A tyrosine on a β-strand, with a pair of aspartates close by, was the landmark of the site on this target, a probable signal peptide protein from Ralstonia. The binder was a nanobody. All structures were computed, as was every verdict on whether a mutation strengthened, weakened or maintained binding; nothing was measured.

Target sequence, possibly a single domain of the protein: MKLYAFHRAGRIALIAGSLLAIGQSASSYAAASAPVVPEGYVYRDQLVANASAHCVSIDFKLLSGKTETRHFVDDSYVVLEAKNLGVHYKTANVTFYKSDTQCSGEVLKTKPDVDVSGRFIVFSTSDAS

Starting nanobody: EVQLVESGGGLVQPGGSLRLSCAASGFSFSRFTNIGWVRRAPGKGEELVARIRADGSDTSYADSVKGRFTISADISKNTAYLQMNSLRVEDTAVYYCARVLGGYGIGGVLYLYWGQGTLVTVSS

Predicted complex (target, then binder):
């Protein structure tokens, strides 16, 4: 049973037994000009929630060809605004670190080609195992 | 697979007390897990009334319930509790237990998992 909320004005949506999609962030339309989004790429505001018990890094594959690595400490969420992350490929390499707060040092697991295209990206303990 | 099941709601007179329970399954409380109680009154938005870090080291309460409500957690039972004393008519709501995450570098709370809720009605 899951509930997701964007961090906008502290709002949440409550449901029992179902995933509820929360209303769209106004910031998803703030880009100065609409970027070209080729097949297999995404441009959207996203929320990453890390409840895996491990620090998690995502290596986003940007349209430019550059890798943009973002780190997510355990027991936290982050909003990734499209204007700040840019256009990225729908899959990414994901690394789980043994540490829960430091995305450095001993690696527990690396997963290639993880789907990172959704509005919500959630890591649980099963993702690290 | 993840479930949070609330219980202990009911009808109570003003000034009365209730104890809500929240049993979790599909994940285990660690000492760092944050659990919150959120309420929703008819026609109102959600209010986080209490939050606890499961080891008991950090708690917070909404101003509307400070001094009347006490949140607690028992890691060994994978259960959180809300003791509600000196209940008022304005406490009438559906109460939800939630696994909560704080925003990193931003203010805010994400309710990652929550249950079906338990109704608390305070009326004469």
């Amino acid at each position: 049973m899951k509930l997701y909320a964007f961090h906008r004005a502290g709002r949440i949506a409550l449901i029992a037994g179902s995933l509820l999609a929360i209303g769209q962030s106004a910031s998803s339309y703030a880009a100065a000009s609409a970027p070209v989004v080729p097949e297999g790429y995404v441009y959207r505001d996203q929320l990453v929630a890390n409840a895996s018990a491990h620090c998690v890094s995502i290596d986003f594959k940007l349209l430019s060809g550059k890798t943009e690595t973002r780190h997510f400490v355990d027991d936290s969420y982050v909003v990734l605004e499209a204007k700040n992350l840019g256009v990225h490929y729908k899959t990414a390499n994901v690394t789980f670190y043994k540490s829960d707060t430091q995305c450095s040092g001993e690696v527990l697991k690396t997963k290639p080609d993880v789907d990172v295209s959704g509005r919500f990206i959630v890591f649980s303990t099963s993702d690290a195992s | 697979e993840v479930q949070l099941v609330e219980s202990g709601g009911g009808l109570v007179q003003p000034g009365g007390s209730l104890r809500l329970s929240c049993a979790a399954s599909g994940f285990s409380f660690s000492r760092f897990t944050n659990i919150g109680w959120v309420r929703r009154a008819p026609g109102k938005g959600e209010e986080l009334v209490a939050r606890i870090r499961a080891d008991g080291s950090d708690t917070s309460y909404a101003d509307s319930v400070k001094g009347r409500f006490t949140i607690s957690a028992d890691i060994s039972k994978n259960t959180a509790y809300l003791q509600m004393n000196s209940l008022r008519v304005e406490d009438t709501a559906v109460y939800y237990c939630a696994r909560v995450l704080g925003g990193y570098g931003i203010g805010g709370v994400l309710y990652l998992y929550w249950g079906q809720g338990t109704l608390v009605t305070v009326s004469s």

Numbering ran sequentially along each chain, with no antibody scheme. At the start, CDR3 residues Gly102 and Tyr104 made backbone-to-backbone hydrogen bonds with that landmark, target Tyr77, while Ile106 and Leu110 of the same loop rested against it. Target Asp75 formed a salt bridge with binder Arg99 and a hydrogen bond with binder Asn34.

Trial 1 combined L110V and Y113F in CDR3 and gave a far poorer predicted binder than the start, which remained the incumbent. Leu110 had touched target Tyr4, Ala5, Leu47 and Tyr77, but the shorter valine reached only the latter two. Phe113 met target Phe6, whereas the tyrosine had grazed target Ser124. The nanobody shifted and, despite some new contacts, Gly102 and Tyr104 lost their backbone pairing with the target strand. That loss was a plausible cause, though neither mutation could be singled out.

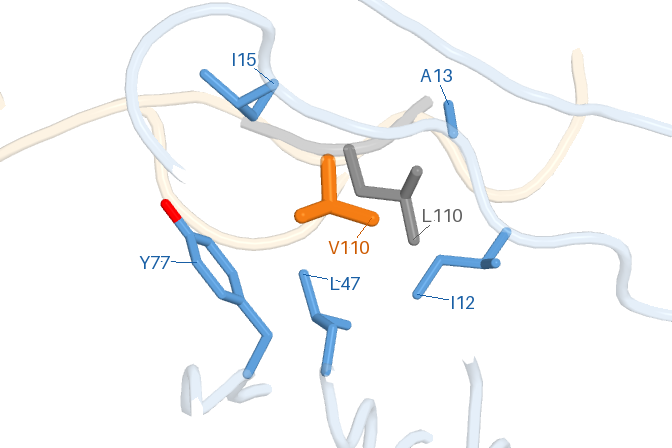
L110V near target Leu47 and Tyr77, with the old binder laid onto the new pose, the old side chain in gray, the new one in orange and target residues in blue. Each close-up shows one of several predicted models, with close polar atoms joined by dashes; some don't hold up in repeat predictions, and the text doesn't count them.

Trial 2, G102F with V109L in CDR3, was favored by the calculation and became the incumbent. Phe102 kept the glycine's backbone bond to target Tyr77. Position 109 stayed marginal, brushing target Ile15, Ala16 and Tyr77 instead of Ile12 and Tyr77. The pose moved, and replacing a flexible glycine may have steadied the loop, but the contacts offered no clear explanation.

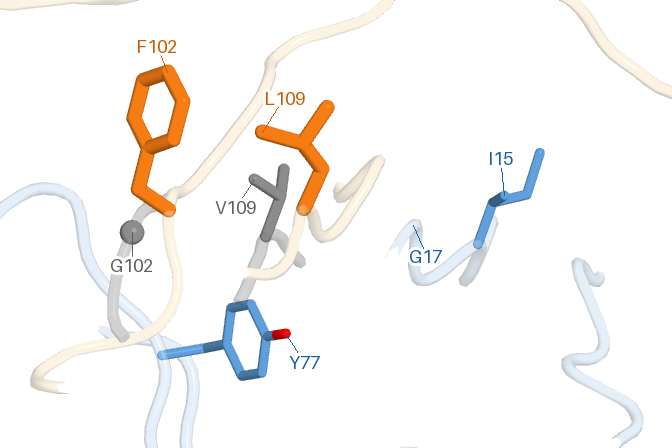
G102F and V109L with target Ile15, Gly17 and Tyr77.

In trial 3, the CDR3 mutations F102I and L112F made the nanobody much less likely to bind, by the model. Phe102 had been bonded to the backbone of target Tyr77, and Leu112 had leaned on target Val122. The variant could not be placed reliably, so there were no new contacts to interpret, and both mutations were dropped.

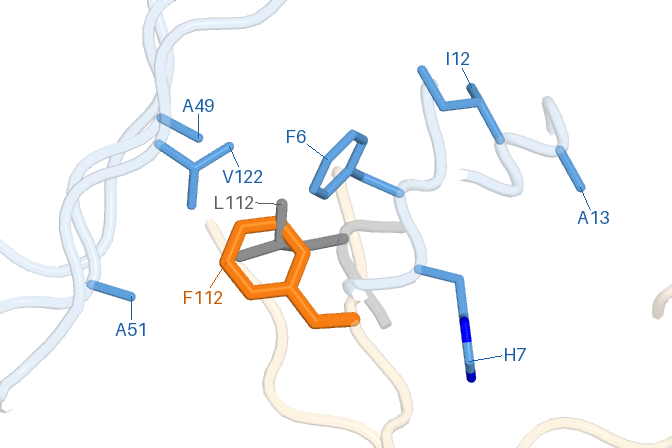
L112F with target residues including Phe6, Ile12 and Val122.

Trial 4 tested Y104T in CDR3, and predicted binding was about unchanged. The pose shifted, and threonine traded the tyrosine's contact with target Val73 for a hydrogen bond to target Ser76. The backbone bond to target Tyr77 survived, suggesting that the main chain mattered more here than the ring. The incumbent kept Tyr104.

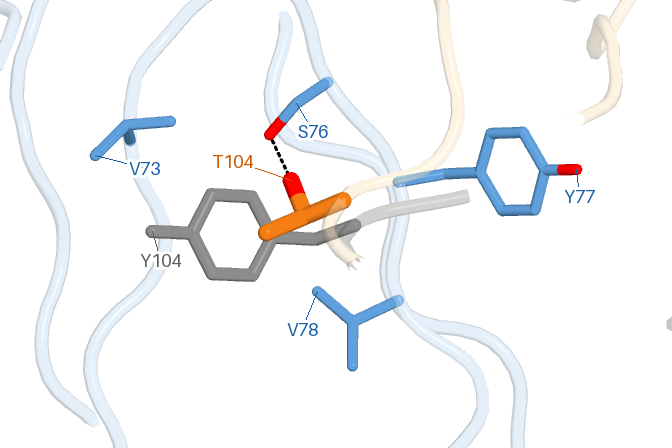
Y104T beside target Val73, Ser76, Tyr77 and Val78.

Trial 5 paired F102S with L110V, and the calculation strongly disfavored it. Ser102 still made the backbone bond to target Tyr77. Leu110, which in this incumbent lay against target Leu14 and Tyr77, gave way to a valine against Phe6 and Tyr77. Both mutations removed nonpolar surface from CDR3, a possible source of the penalty. L110V had now appeared in two rejected pairs, which made it suspect without isolating it.

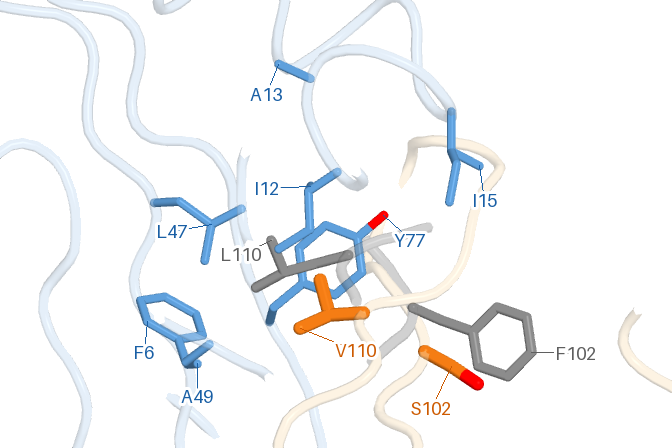
L110V and F102S amid target Phe6, Ile15, Leu47 and Tyr77.

With F32I in CDR1 and L101F in CDR3, trial 6 produced a much poorer predicted binder. Ile32 settled against target Asp75, where Phe32 had only skimmed target Asp75 and Asp100. Leu101 had fitted against target Ala49, Asp75 and Ser76; phenylalanine left Ala49 and added Ala51 and Tyr77. Extra contact evidently did not ensure a better fit, and the incumbent stood.

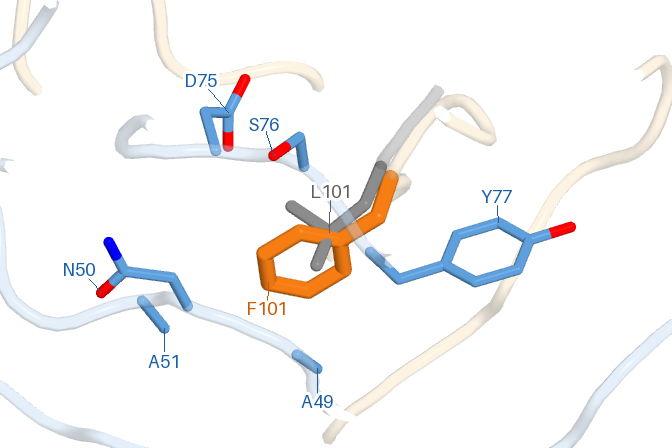
L101F with target Ala49, Ala51, Asp75, Ser76 and Tyr77.

Trial 7 joined L101F to L109T and was heavily disfavored by the calculation. It enlarged the leucine that sat against target Ala49, Asp75 and Ser76, and put a small polar residue where Leu109 had lightly touched target Ile15, Ala16 and Tyr77. No dependable pose emerged to show why the pair fared so badly, and it was discarded.

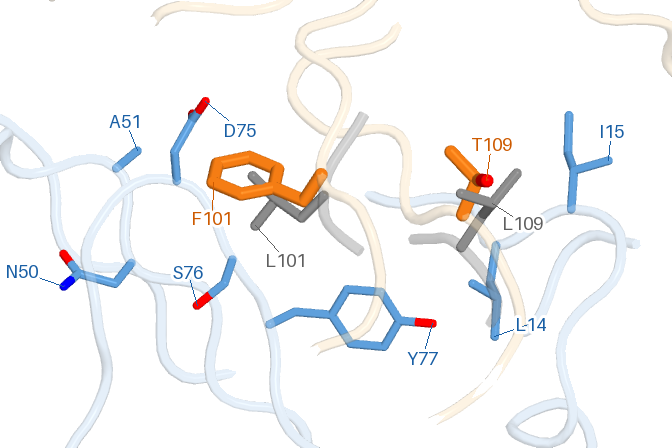
L101F and L109T with target Leu14, Ile15, Asp75 and Tyr77.

Trial 8 introduced S30R in CDR1 and Y111F in CDR3, yielding a better predicted binder and a new incumbent. Ser30 had made no consistent contact, but arginine reached target Ala53 and Asp100 and formed salt bridges with target Asp74 and Asp100. Position 111 gave up its contact with target Ile15 and merely grazed target Leu3 and Tyr4. A long, positive side chain reaching an acidic patch seemed the likelier benefit, although the mutations were not tested separately.

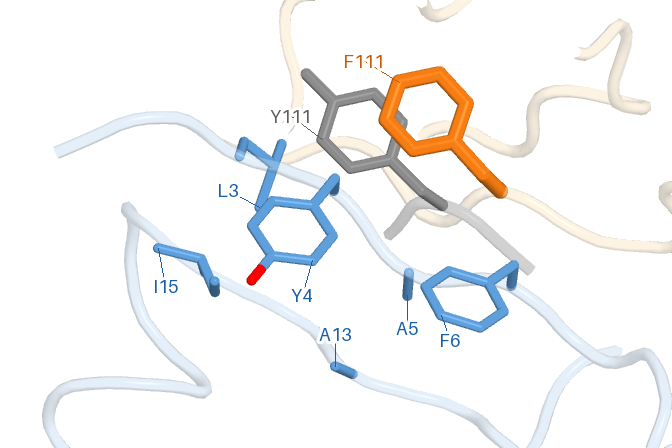
Y111F near target Leu3, Tyr4, Phe6 and Ile15.

R99W in CDR3, trial 9, left the nanobody far less likely to bind, by the model. Tryptophan preserved the arginine's contact with target Ala51 but, being uncharged, could not replace its salt bridge with target Asp75. The pose shifted, and binder Arg30 also lost its bridge to target Asp100. This position apparently needed charge more than bulk, and Arg99 stayed.

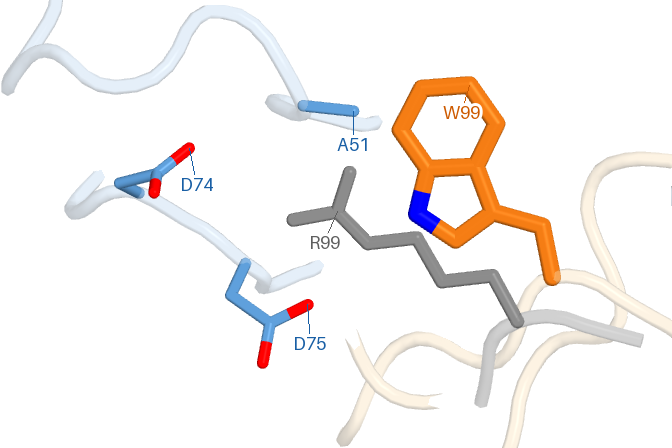
R99W beside target Ala51, Asp74 and Asp75.

Trial 10 made the single CDR1 mutation F32Y, which the calculation favored. Phe32 had scarcely reached target Asp75, whereas tyrosine nestled against target Asp74, Asp75 and Asp100 and hydrogen-bonded to Asp74 and Asp100. The only chemical addition was a hydroxyl, a good donor to carboxylates. Its bonds seemingly outweighed the loss of the salt bridge between binder Arg30 and target Asp74, and Tyr32 entered the incumbent.

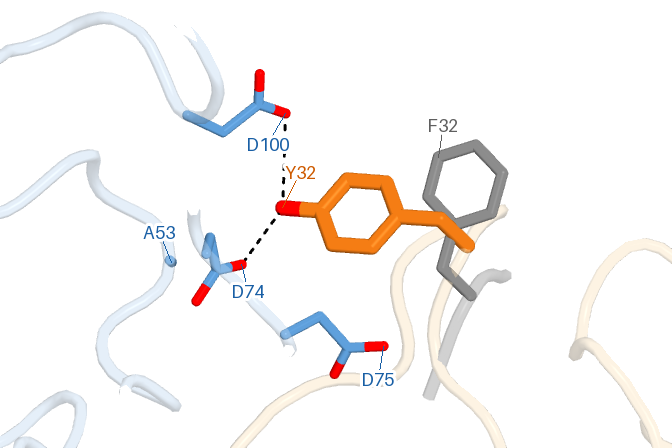
F32Y among target Ala53, Asp74, Asp75 and Asp100.

In trial 11, F111I in CDR3 gave a roughly equivalent predicted binder. Phe111 by then rested on target Leu3. Isoleucine kept that contact, added target Tyr4 and Ala5, and paired its backbone with target Tyr4 and Phe6, while framework Trp114 also met Phe6. Why these additions brought no advantage was unclear, and Phe111 was retained.

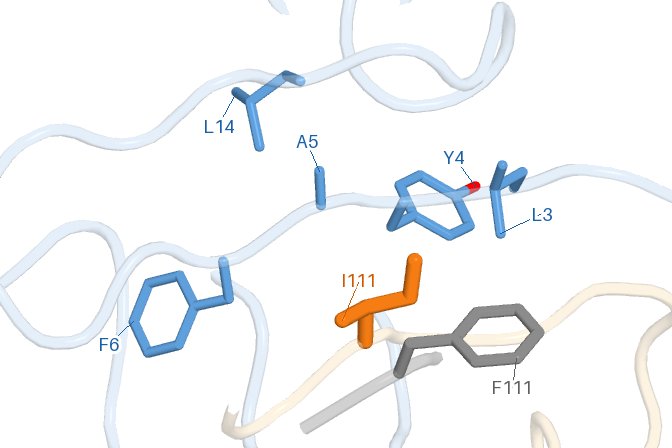
F111I with target Leu3, Tyr4, Ala5 and Phe6.

Trial 12 combined Y32I with L101F and was a far poorer predicted binder than the incumbent. Ile32 touched only target Asp75 and had no hydroxyl to maintain the hydrogen bonds to target Asp74 and Asp100. Phe101 again exchanged target Ala49 for Ala51. Binder Arg30 recovered its bridge to target Asp74, apparently without making up the difference. Either mutation could have contributed, and neither was kept.

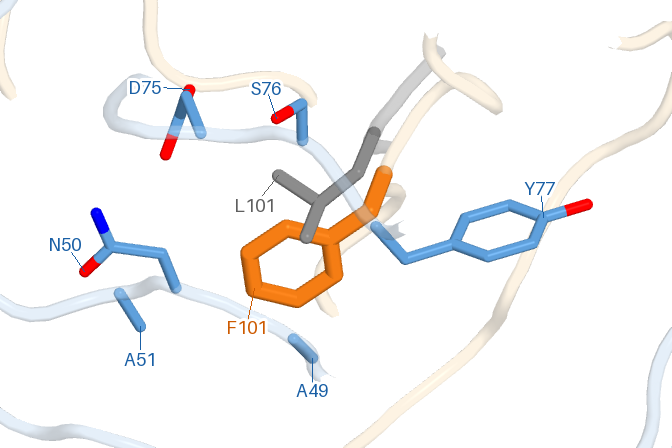
L101F near target Ala49, Asn50, Ala51 and Asp75.

Trial 13 took L101F alone, and the calculation disfavored it by a wide margin. The ring kept the leucine's contacts with target Asp75 and Ser76 but lay against Ala51 in place of Ala49. Elsewhere, binder Leu110 and Phe111 gained contacts with target Ala13, as did binder Trp114 with target Phe6. With the mutation isolated, the likely reading was that a broad, rigid ring fitted this spot less well than leucine. That could also have accounted for trials 6, 7 and 12, without clearing the partner mutations. Leu101 remained.

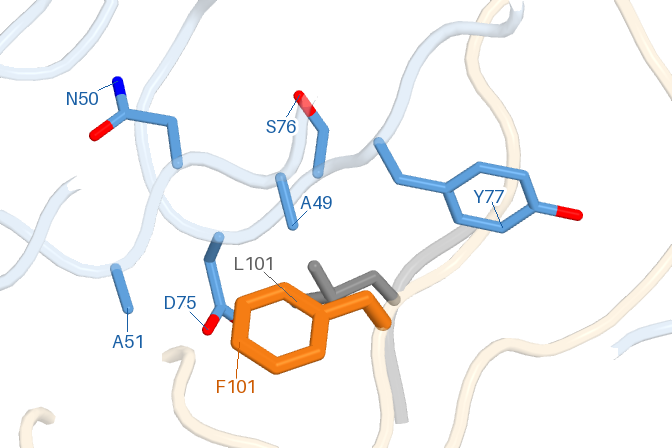
L101F against target Ala49, Ala51, Asp75 and Ser76.

N34R in CDR1 and V100K in CDR3 made up trial 14, and binding became much less likely, by the model. Both positions were only in glancing contact with target Asp75, before and after, and neither new charge formed a salt bridge. CDR3 picked up contacts along target Asp75 to Tyr77, while binder Arg30 lost target Ala53. These changes did not readily explain so large a drop, though crowding unpaired charges near binder Arg99 may have been costly. The incumbent was unchanged.

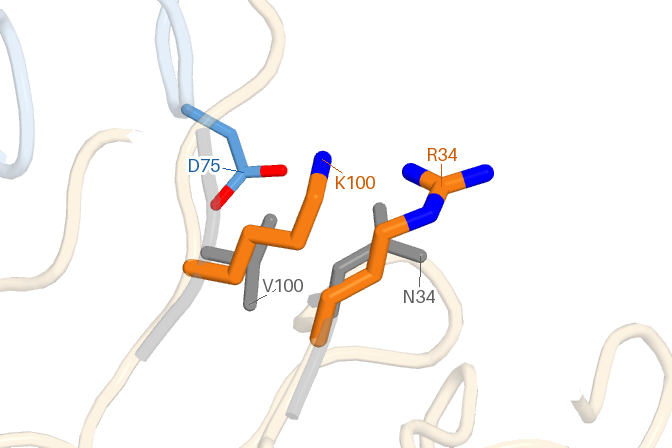
N34R and V100K with target Asp75.

Trial 15 brought G103F and Y113N into CDR3 and returned a much poorer predicted binder. Phe103 lay against target Tyr77 and Val78, where glycine had hardly touched Tyr77, but binder Ile106 lost its own contact with that tyrosine. Asn113 gave up the faint contacts that Tyr113 had made with target Val122 and Ser124. The loop may have needed glycine's flexibility or the support of Tyr113; the pair did not distinguish these possibilities.

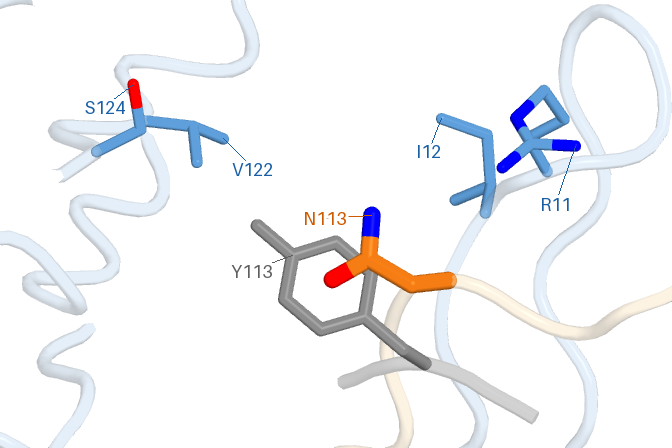
Y113N near target Arg11, Ile12, Val122 and Ser124.

The best design overall came from trial 10 and carried S30R, F32Y, G102F, V109L and Y111F. It was a far better predicted binder than the start, with a confidently modelled interface.

Final nanobody: EVQLVESGGGLVQPGGSLRLSCAASGFSFRRYTNIGWVRRAPGKGEELVARIRADGSDTSYADSVKGRFTISADISKNTAYLQMNSLRVEDTAVYYCARVLFGYGIGGLLFLYWGQGTLVTVSS

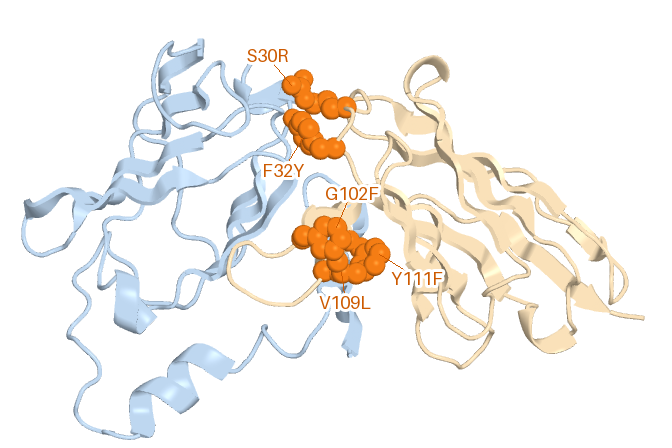
The whole final complex, with the target in pale blue, the binder in pale orange and side chains that differ from the start as orange spheres.

Taken together, the predictions favored a binder that paired its CDR3 backbone with target Tyr77 through positions 102 and 104. Phenylalanine at 102 belonged to the best design, while 104 accepted tyrosine or threonine. Nonpolar side chains surrounded this pairing: Leu101 at target Ala49, Ile106 and Leu110 at target Tyr77, Leu112 at target Val122, and phenylalanine or isoleucine at 111 against target Leu3. For the target's acidic patch of Asp74, Asp75 and Asp100, the favored partners were arginine at 99, tyrosine at 32 and probably arginine at 30.

The clearest things to avoid, by the model, were phenylalanine at 101 and tryptophan at 99. On the weaker evidence of paired mutations, the predictions also discouraged shortening Leu110 to valine and adding positive charges at 34 and 100, where they found no acidic partner to bridge.